The site on this Bacillota exonuclease posed a problem of mixed chemistry: a binder had to cover aliphatic side chains on helices and aromatic rings on loops while accommodating the polar and acidic groups beside them. Nothing was assayed; all structures and effects on binding were predicted by a model.

Target sequence: MVEHRFLAIDFEIANRNMASACSVGIVVFEDGVLVEQFYHLIKPHPTLRRFDEDFIDIHHITPDDVADACEFDALWPSLKPYFEDTYCVAHNAAFDAKVLVSLMNLYDLEDRAFYFVDTVKLSRKVFRFLPNHKLNTVAQALQLNLDHHHALSDSIAAASIVNQLMVLASEFEVKSLCETLGVGIERYVTWE

Starting minibinder sequence: MSKVEKKLEFLKGYFAARGGPTAGFIDDVISELEKLVEKYDEFDEEDKAVIRAIGQDFIDKAKEYYASIPEEDKYNVFLLIAALQILVGFS

Co-folded model of the target and the binder:
């Protein structure tokens, strides 16, 4: 693991199948500074191209928006370097971790593990004064600009939560922050 | 210098750099905590219980202050409350 580095990730999905991703946002923080950001639309796998209207109402991505986008297998070589020797963070991390693993399995890309920290769990430990720990509530409390349900904006917000907690705890590595706050790092593996 | 003393020194600098109308209150809170922590060379289980009890009083004072100030001034006090909760709850 590269010390003082972490990756935040957010997916939007087209339907209830976890492999139906239609966009991905990634940001990388090193030493408290955003050093990389990535946003891409994704054309879902041919078997998963139904877009549910309630999901379109949330993230505003339509079949037409992804018509010329590549599928996840073509995108993965560009994403893979971001995941080398790093912890992943996400708001409600079980969701994004399962989307990621489901995509890896669907396209048979590689056998590996991902290590995720859930910013909801971190927020519950520290920001006990908040009425709830939804991303928009936490982002508003931290005075973050949020275009909620946009994958890049949501990734920036999740990363910013971790960065703020690192400062407040004086713990500048994901592992030491999680140890200090009593929050587990969850392991997700392909072909579970 | 103990791990807690180092964290308090960092927080004092962090909040001083942020400034604003609440900076005096925040500096007073952190400075009072620094004085209390200096009385204890190391934190054993009995010291941790004392620090948790004293720290809770500071959290309660910060929440009362938070409720009393204008909305535009609340942000740094919100961060202070979070920092104190980390220090007290997880030390």
């Amino acid at each position: 693991m590269v010390e003082h580095r972490f990756l935040a990730i957010d997916f939007e999905i087209a339907n209830r199948n976890m492999a139906s991703a239609c966009s991905v946002g990634i940001v990388v923080f090193e030493d408290g500074v955003l050093v990389e950001q990535f946003y891409h639309l994704i054309k879902p796998h041919p078997t998963l191209r139904r877009f549910d209207e309630d999901f379109i109402d949330i993230h505003h991505i339509t079949p037409d928006d992804v018509a010329d986008a590549c599928e996840f297998d073509a995108l993965w070589p560009s994403l893979k370097p971001y995941f080398e020797d790093t912890y992943c963070v996400a708001h409600n991390a079980a969701f994004d971790a399962k989307v990621l693993v489901s995509l890896m399995n669907l396209y048979d890309l590689e056998d590996r593990a991902f290590y995720f920290v859930d910013t909801v769990k971190l927020s519950r430990k520290v920001f006990r004064f908040l009425p709830n720990h939804k991303l928009n509530t936490v982002a508003q409390a931290l005075q973050l600009n949020l275009d909620h349900h946009h994958a890049l904006s949501d990734s920036i917000a999740a990363a910013s939560i971790v960065n703020q907690l690192m400062v407040l705890a004086s713990e500048f590595e994901v592992k030491s922050l999680c140890e200090t706050l009593g929050v587990g790092i969850e392991r997700y593996v392909t072909w579970e | 210098m103990s791990k807690v003393e180092k964290k308090l020194e960092f927080l004092k600098g962090y909040f001083a750099a942020r400034g604003g109308p609440t900076a005096g209150f925040i500096d007073d809170v952190i400075s009072e905590l620094e004085k209390l922590v200096e009385k204890y060379d190391e934190f054993d289980e009995e010291d941790k219980a004392v620090i948790r009890a004293i720290g809770q009083d500071f959290i309660d004072k910060a929440k009362e202050y938070y409720a009393s100030i204008p909305e535009e001034d609340k942000y740094n006090v919100f961060l202070l409350i979070a920092a104190l909760q980390i220090l007290v709850g997880f030390s």

The binder had 91 residues, so every higher number below belongs to the target. Its helix 4 laid Y75, F78, L79, A82, A83, I86 and F90 across a largely nonpolar surface that included target F127, L142, L168 and L181. Helix 1 added F10, L11 and Y14 near target V167 and L168, while K3 and K7 formed salt bridges with E171. Each variant was made from the best design so far, called the parent.

## F78A

With F78A, the binder was predicted to bind far more weakly than the parent. The phenyl ring had rested against target F127, L130 and A141, whereas alanine only grazed the surface. The K7 salt bridge, L11 packing and Y75 hydrogen bond also disappeared, suggesting that the ring helped seat both helices.

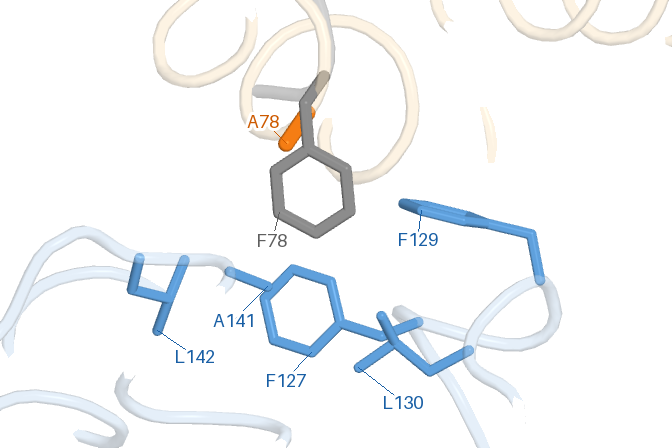
F78A near target F127, L130 and A141, with the old side chain gray, the new one orange and target residues blue. Each close-up shows one of several predicted models, with close polar atoms joined by dashes; a bond that most other predictions lack is treated as absent in the text.

## Y75F and L87I

The computed effect of Y75F with L87I was a large reduction in binding. F75 still lay against target L142 and Q143 but lacked the hydroxyl that had bonded to the L142 backbone. Position 87 made no stable contact in either form, and helix 1 lost several interactions. The pairing left the responsible substitution unidentified.

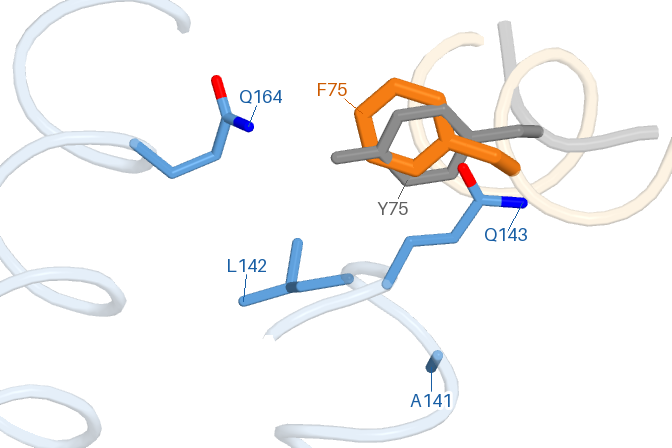
Y75F beside target L142 and Q143.

## N76D and S91L

Given N76D in helix 4 and S91L at the C-terminus, the variant was expected to surpass the parent, and it became the new parent. Neither position engaged the target before or after. Binder F10 gained contact with target S170, but the contacts offered little explanation.

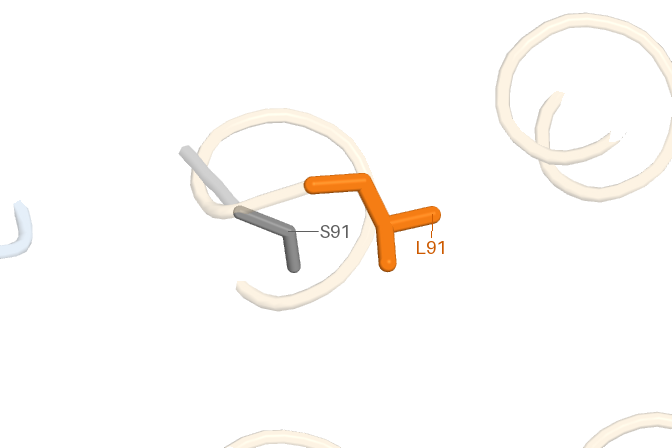
S91L, with no target residue near enough to be drawn.

## F78H

F78H was a large predicted loss for binding. Phenylalanine had reached target F127, F129, L130 and A141; histidine kept only F129. The smaller, more polar ring was probably a poor match for this hydrophobic patch, despite being aromatic.

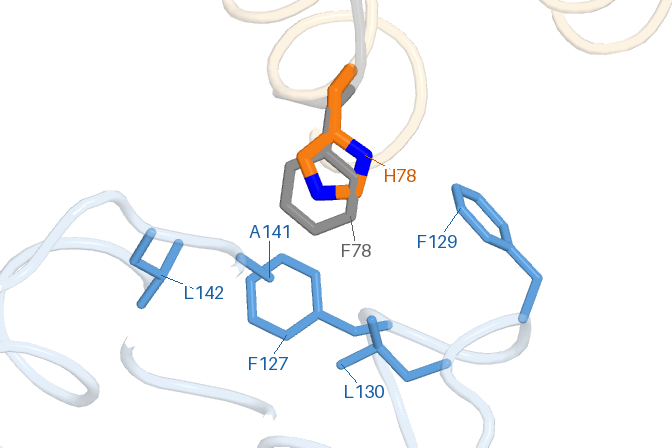
F78H among target F127, F129, L130 and A141.

## K3L, F10Y, L11P and I86Y

According to the model, K3L, F10Y, L11P and I86Y together likely diminished binding greatly. No reliable binding geometry emerged. Proline may have distorted helix 1 where L11 had met target L168, and tyrosine may have crowded the space I86 had filled among V126, L168, A169 and L181.

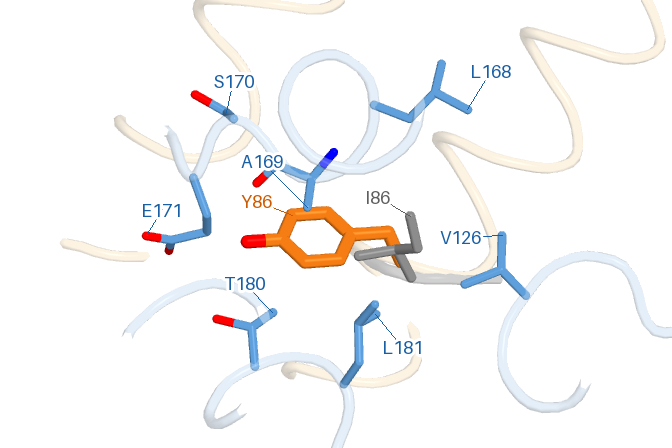
I86Y, superimposed on the parent's pose, near target V126, L168, A169 and L181.

## S68K and Y75F

Carrying S68K and Y75F, the binder was predicted to bind about as strongly as the parent, which was retained. Position 68, in helix 3, had no lasting target contact. F75 again gave up the hydrogen bond to target L142 while preserving its packing, so that bond appeared dispensable in this background.

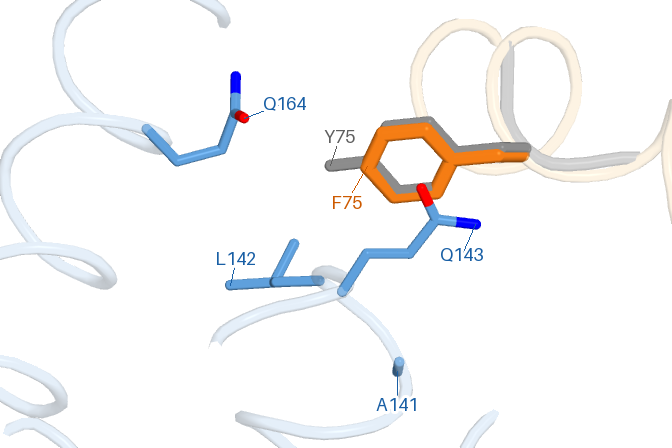
Y75F near target A141, L142 and Q143.

## K6Q

The modelled effect of K6Q was roughly neutral, and it was not carried forward. Neither side chain at this helix 1 position engaged the target, consistent with a charge that mattered little to recognition.

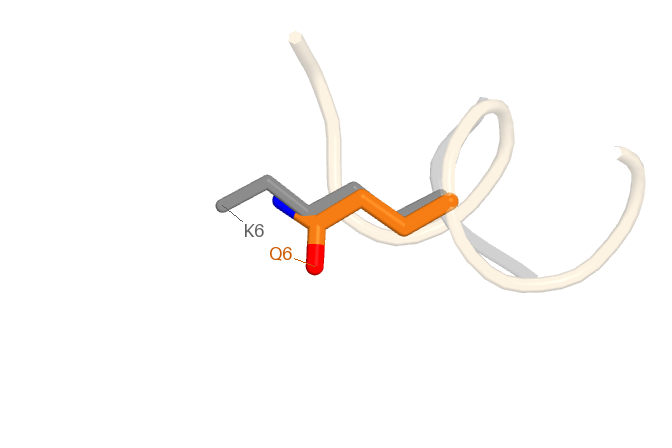
K6Q, with no target residue within drawing range.

## F10N and Y14F

With F10N and Y14F, the variant was expected to roughly equal the parent, which stayed in place. N10 exchanged packing against target V167 and F172 for a hydrogen bond to S170. F14 made the opposite trade, losing the bond to Q164 and adding contact with L168. The changes may have offset each other, or each may have been mild.

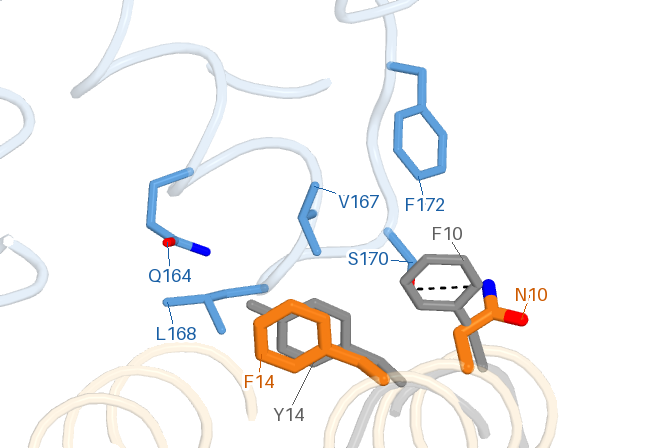
F10N and Y14F beside target Q164, V167, L168, S170 and F172.

## F78W, L79Y, A82D and F90W

The combination of F78W, L79Y, A82D and F90W was a severe loss for predicted binding, and the binder could not be placed with confidence. Three side chains in helix 4 grew, and a carboxylate replaced the methyl group facing target F127. Crowding and the cost of burying charge were both plausible causes.

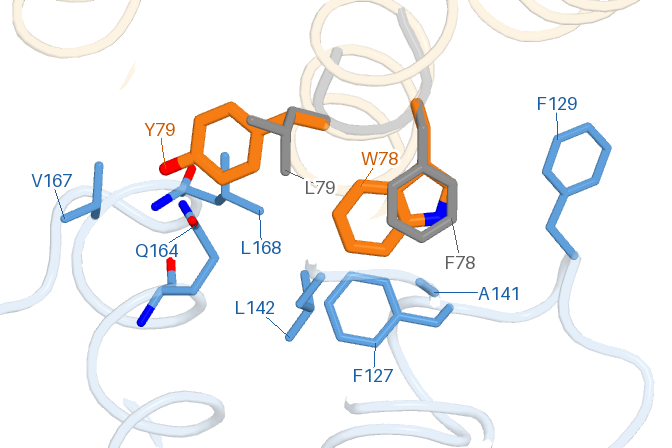
F78W and L79Y, superimposed on the parent's pose, near target F127, F129, Q164 and L168.

## A82T

By the model's account, A82T likely enhanced binding, and this variant became the parent. Alanine had touched target F127; threonine lay against L168 instead. Binder F90 gained contact with T180, although F78 lost L130 and A141 and Y66 lost F129. A modestly larger side chain may have settled helix 4 into a better fit.

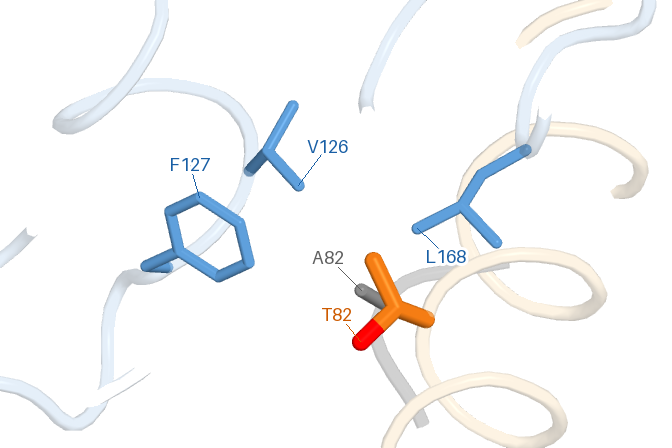
A82T among target V126, F127 and L168.

## K7Q, L11I, Y14R and Y75R

The binder bearing K7Q, L11I, Y14R and Y75R was computed to bind much more weakly than the parent. Q7 lost the salt bridge to target E171, while I11 and R14 no longer held the surface. R75 kept the bond to the L142 backbone and added one to Q164, but stopped packing against L142. The new interactions apparently could not repay these losses.

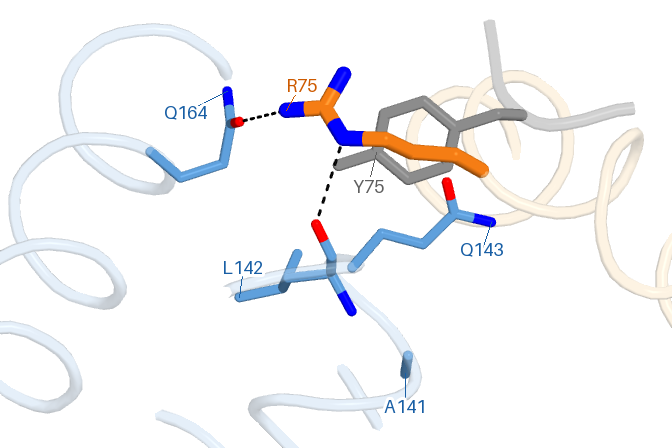
Y75R near target L142, Q143 and Q164.

## K7H

The predicted effect of K7H was a steep reduction in binding. Lysine had paired with target E171 and hydrogen-bonded to the A169 backbone. Histidine bonded to the L168 backbone and touched A169 and S170, but formed no salt bridge. Shorter and mostly uncharged, it probably lacked the reach and charge suited to this acidic loop.

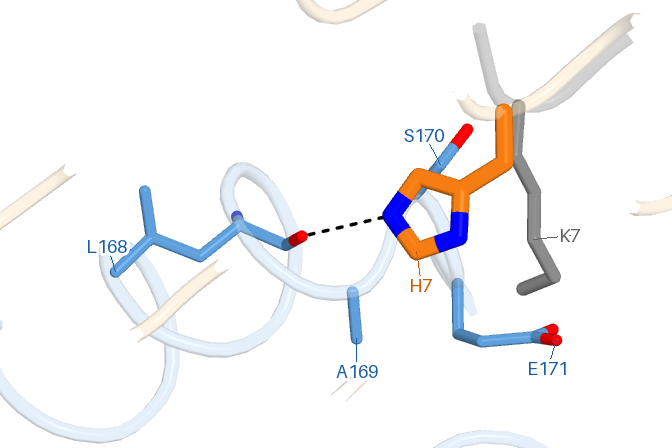
K7H beside target L168, A169, S170 and E171.

## F10Y, F78M, L79F and A83T

Given F10Y, F78M, L79F and A83T, the variant was expected to fall far short of the parent. Its placement on the target was uncertain. Losing the ring at 78 may have contributed, as may enlarging two residues that had both faced target L168, but neither effect was isolated.

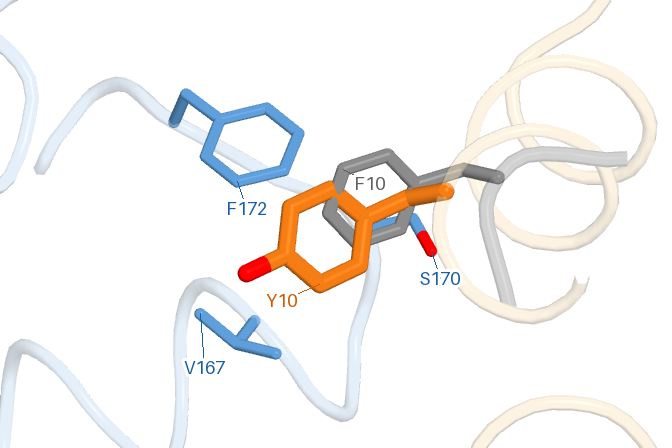
F10Y, superimposed on the parent's pose, near target V167, S170 and F172.

## L36K, Y66K, S68K and Y75F

Together, L36K, Y66K, S68K and Y75F were a predicted gain for binding, and all four passed into the parent. The new lysines, in helices 2 and 3, made no persistent target contact. F75 kept its packing without the hydrogen bond, K7 gained a backbone hydrogen bond to target S170, and F90 lost T180. These shifts did not clearly explain the gain, although added positive charge might have acted at longer range.

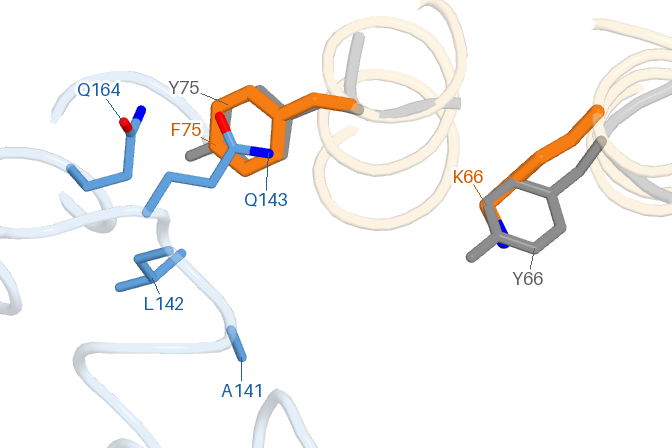
Y75F and Y66K, with target A141, L142, Q143 and Q164.

## F75V

The model indicated that F75V likely diminished binding sharply. Valine retained contact with target Q143 but lost L142, and binder K7 lost its backbone bond to S170. The short, branched side chain seemed unable to cover the surface that either aromatic ring had spanned.

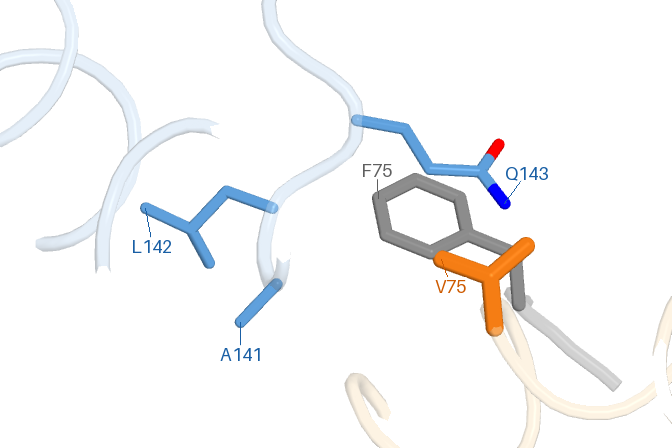
F75V beside target A141, L142 and Q143.

## F78E and T82V

With F78E and T82V, predicted binding was far weaker than the parent's. E78 kept target F129 but lost F127, while V82 touched V126 and F127 as well as L168. A carboxylate on the hydrophobic patch was the likelier cause, given the earlier substitutions at 78, although valine was not tested alone.

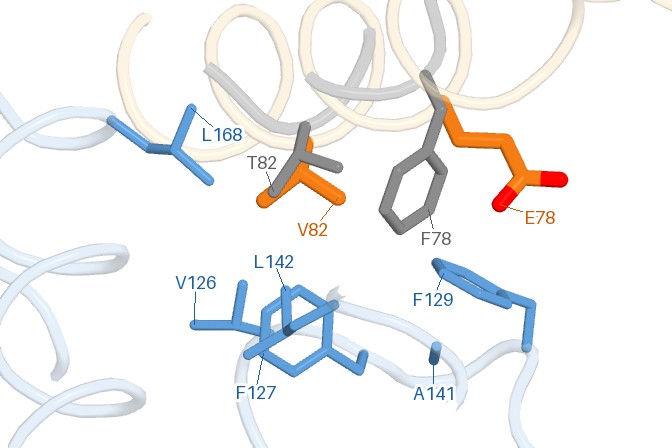
F78E and T82V among target V126, F127, F129 and L168.

## K7M and F78A

The computed effect of K7M with F78A was a large reduction in binding, with no dependable pose. The pair removed both the charge that had met target E171 and the ring that had lain against F127 and F129, probably weakening the hold of both helices.

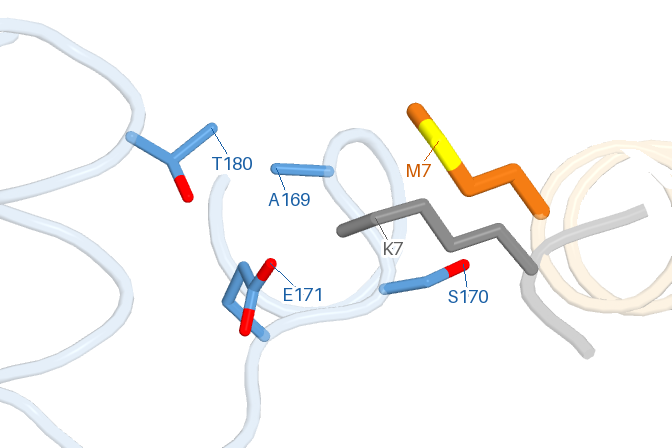
K7M, superimposed on the parent's pose, near target A169, S170 and E171.

## The resulting design and its site

The best design carried L36K, Y66K, S68K, Y75F, N76D, A82T and S91L. It was predicted to bind far better than the starting design, through a confidently modelled interface.

Final sequence: MSKVEKKLEFLKGYFAARGGPTAGFIDDVISELEKKVEKYDEFDEEDKAVIRAIGQDFIDKAKEYKAKIPEEDKFDVFLLITALQILVGFL

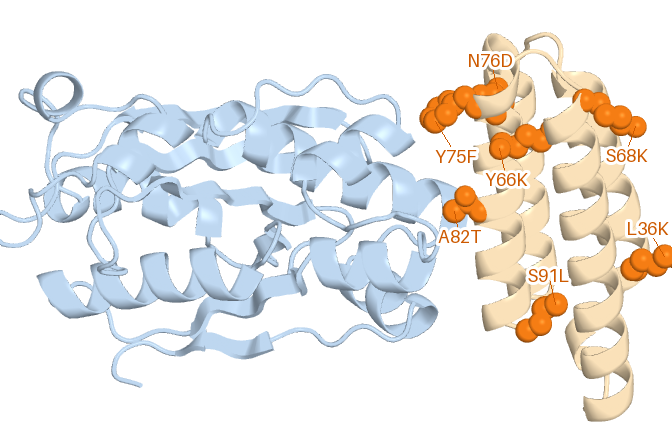
The final complex, with the target pale blue, the binder pale orange and side chains that differ from the start as orange spheres.

The predictions favored a largely hydrophobic face on helix 4, supported by a salt bridge from helix 1. Single substitutions gave the clearest preferences: phenylalanine at 78 against target F127 and F129, lysine at 7 beside E171, an aromatic ring at 75 over L142, and threonine over alanine at 82. Binder L11, L79, A83 and I86 surrounded target L168 with aliphatic side chains, although they were changed only in groups. Positions 10 and 14 tolerated a joint exchange of packing and hydrogen bonds, and the hydroxyl at 75 appeared optional.

The predictions disfavored a small or polar residue at 78, a short side chain at 75 and loss of the lysine at 7. They also went against combinations that brought several bulkier residues, an acid or a helical proline into the contact face.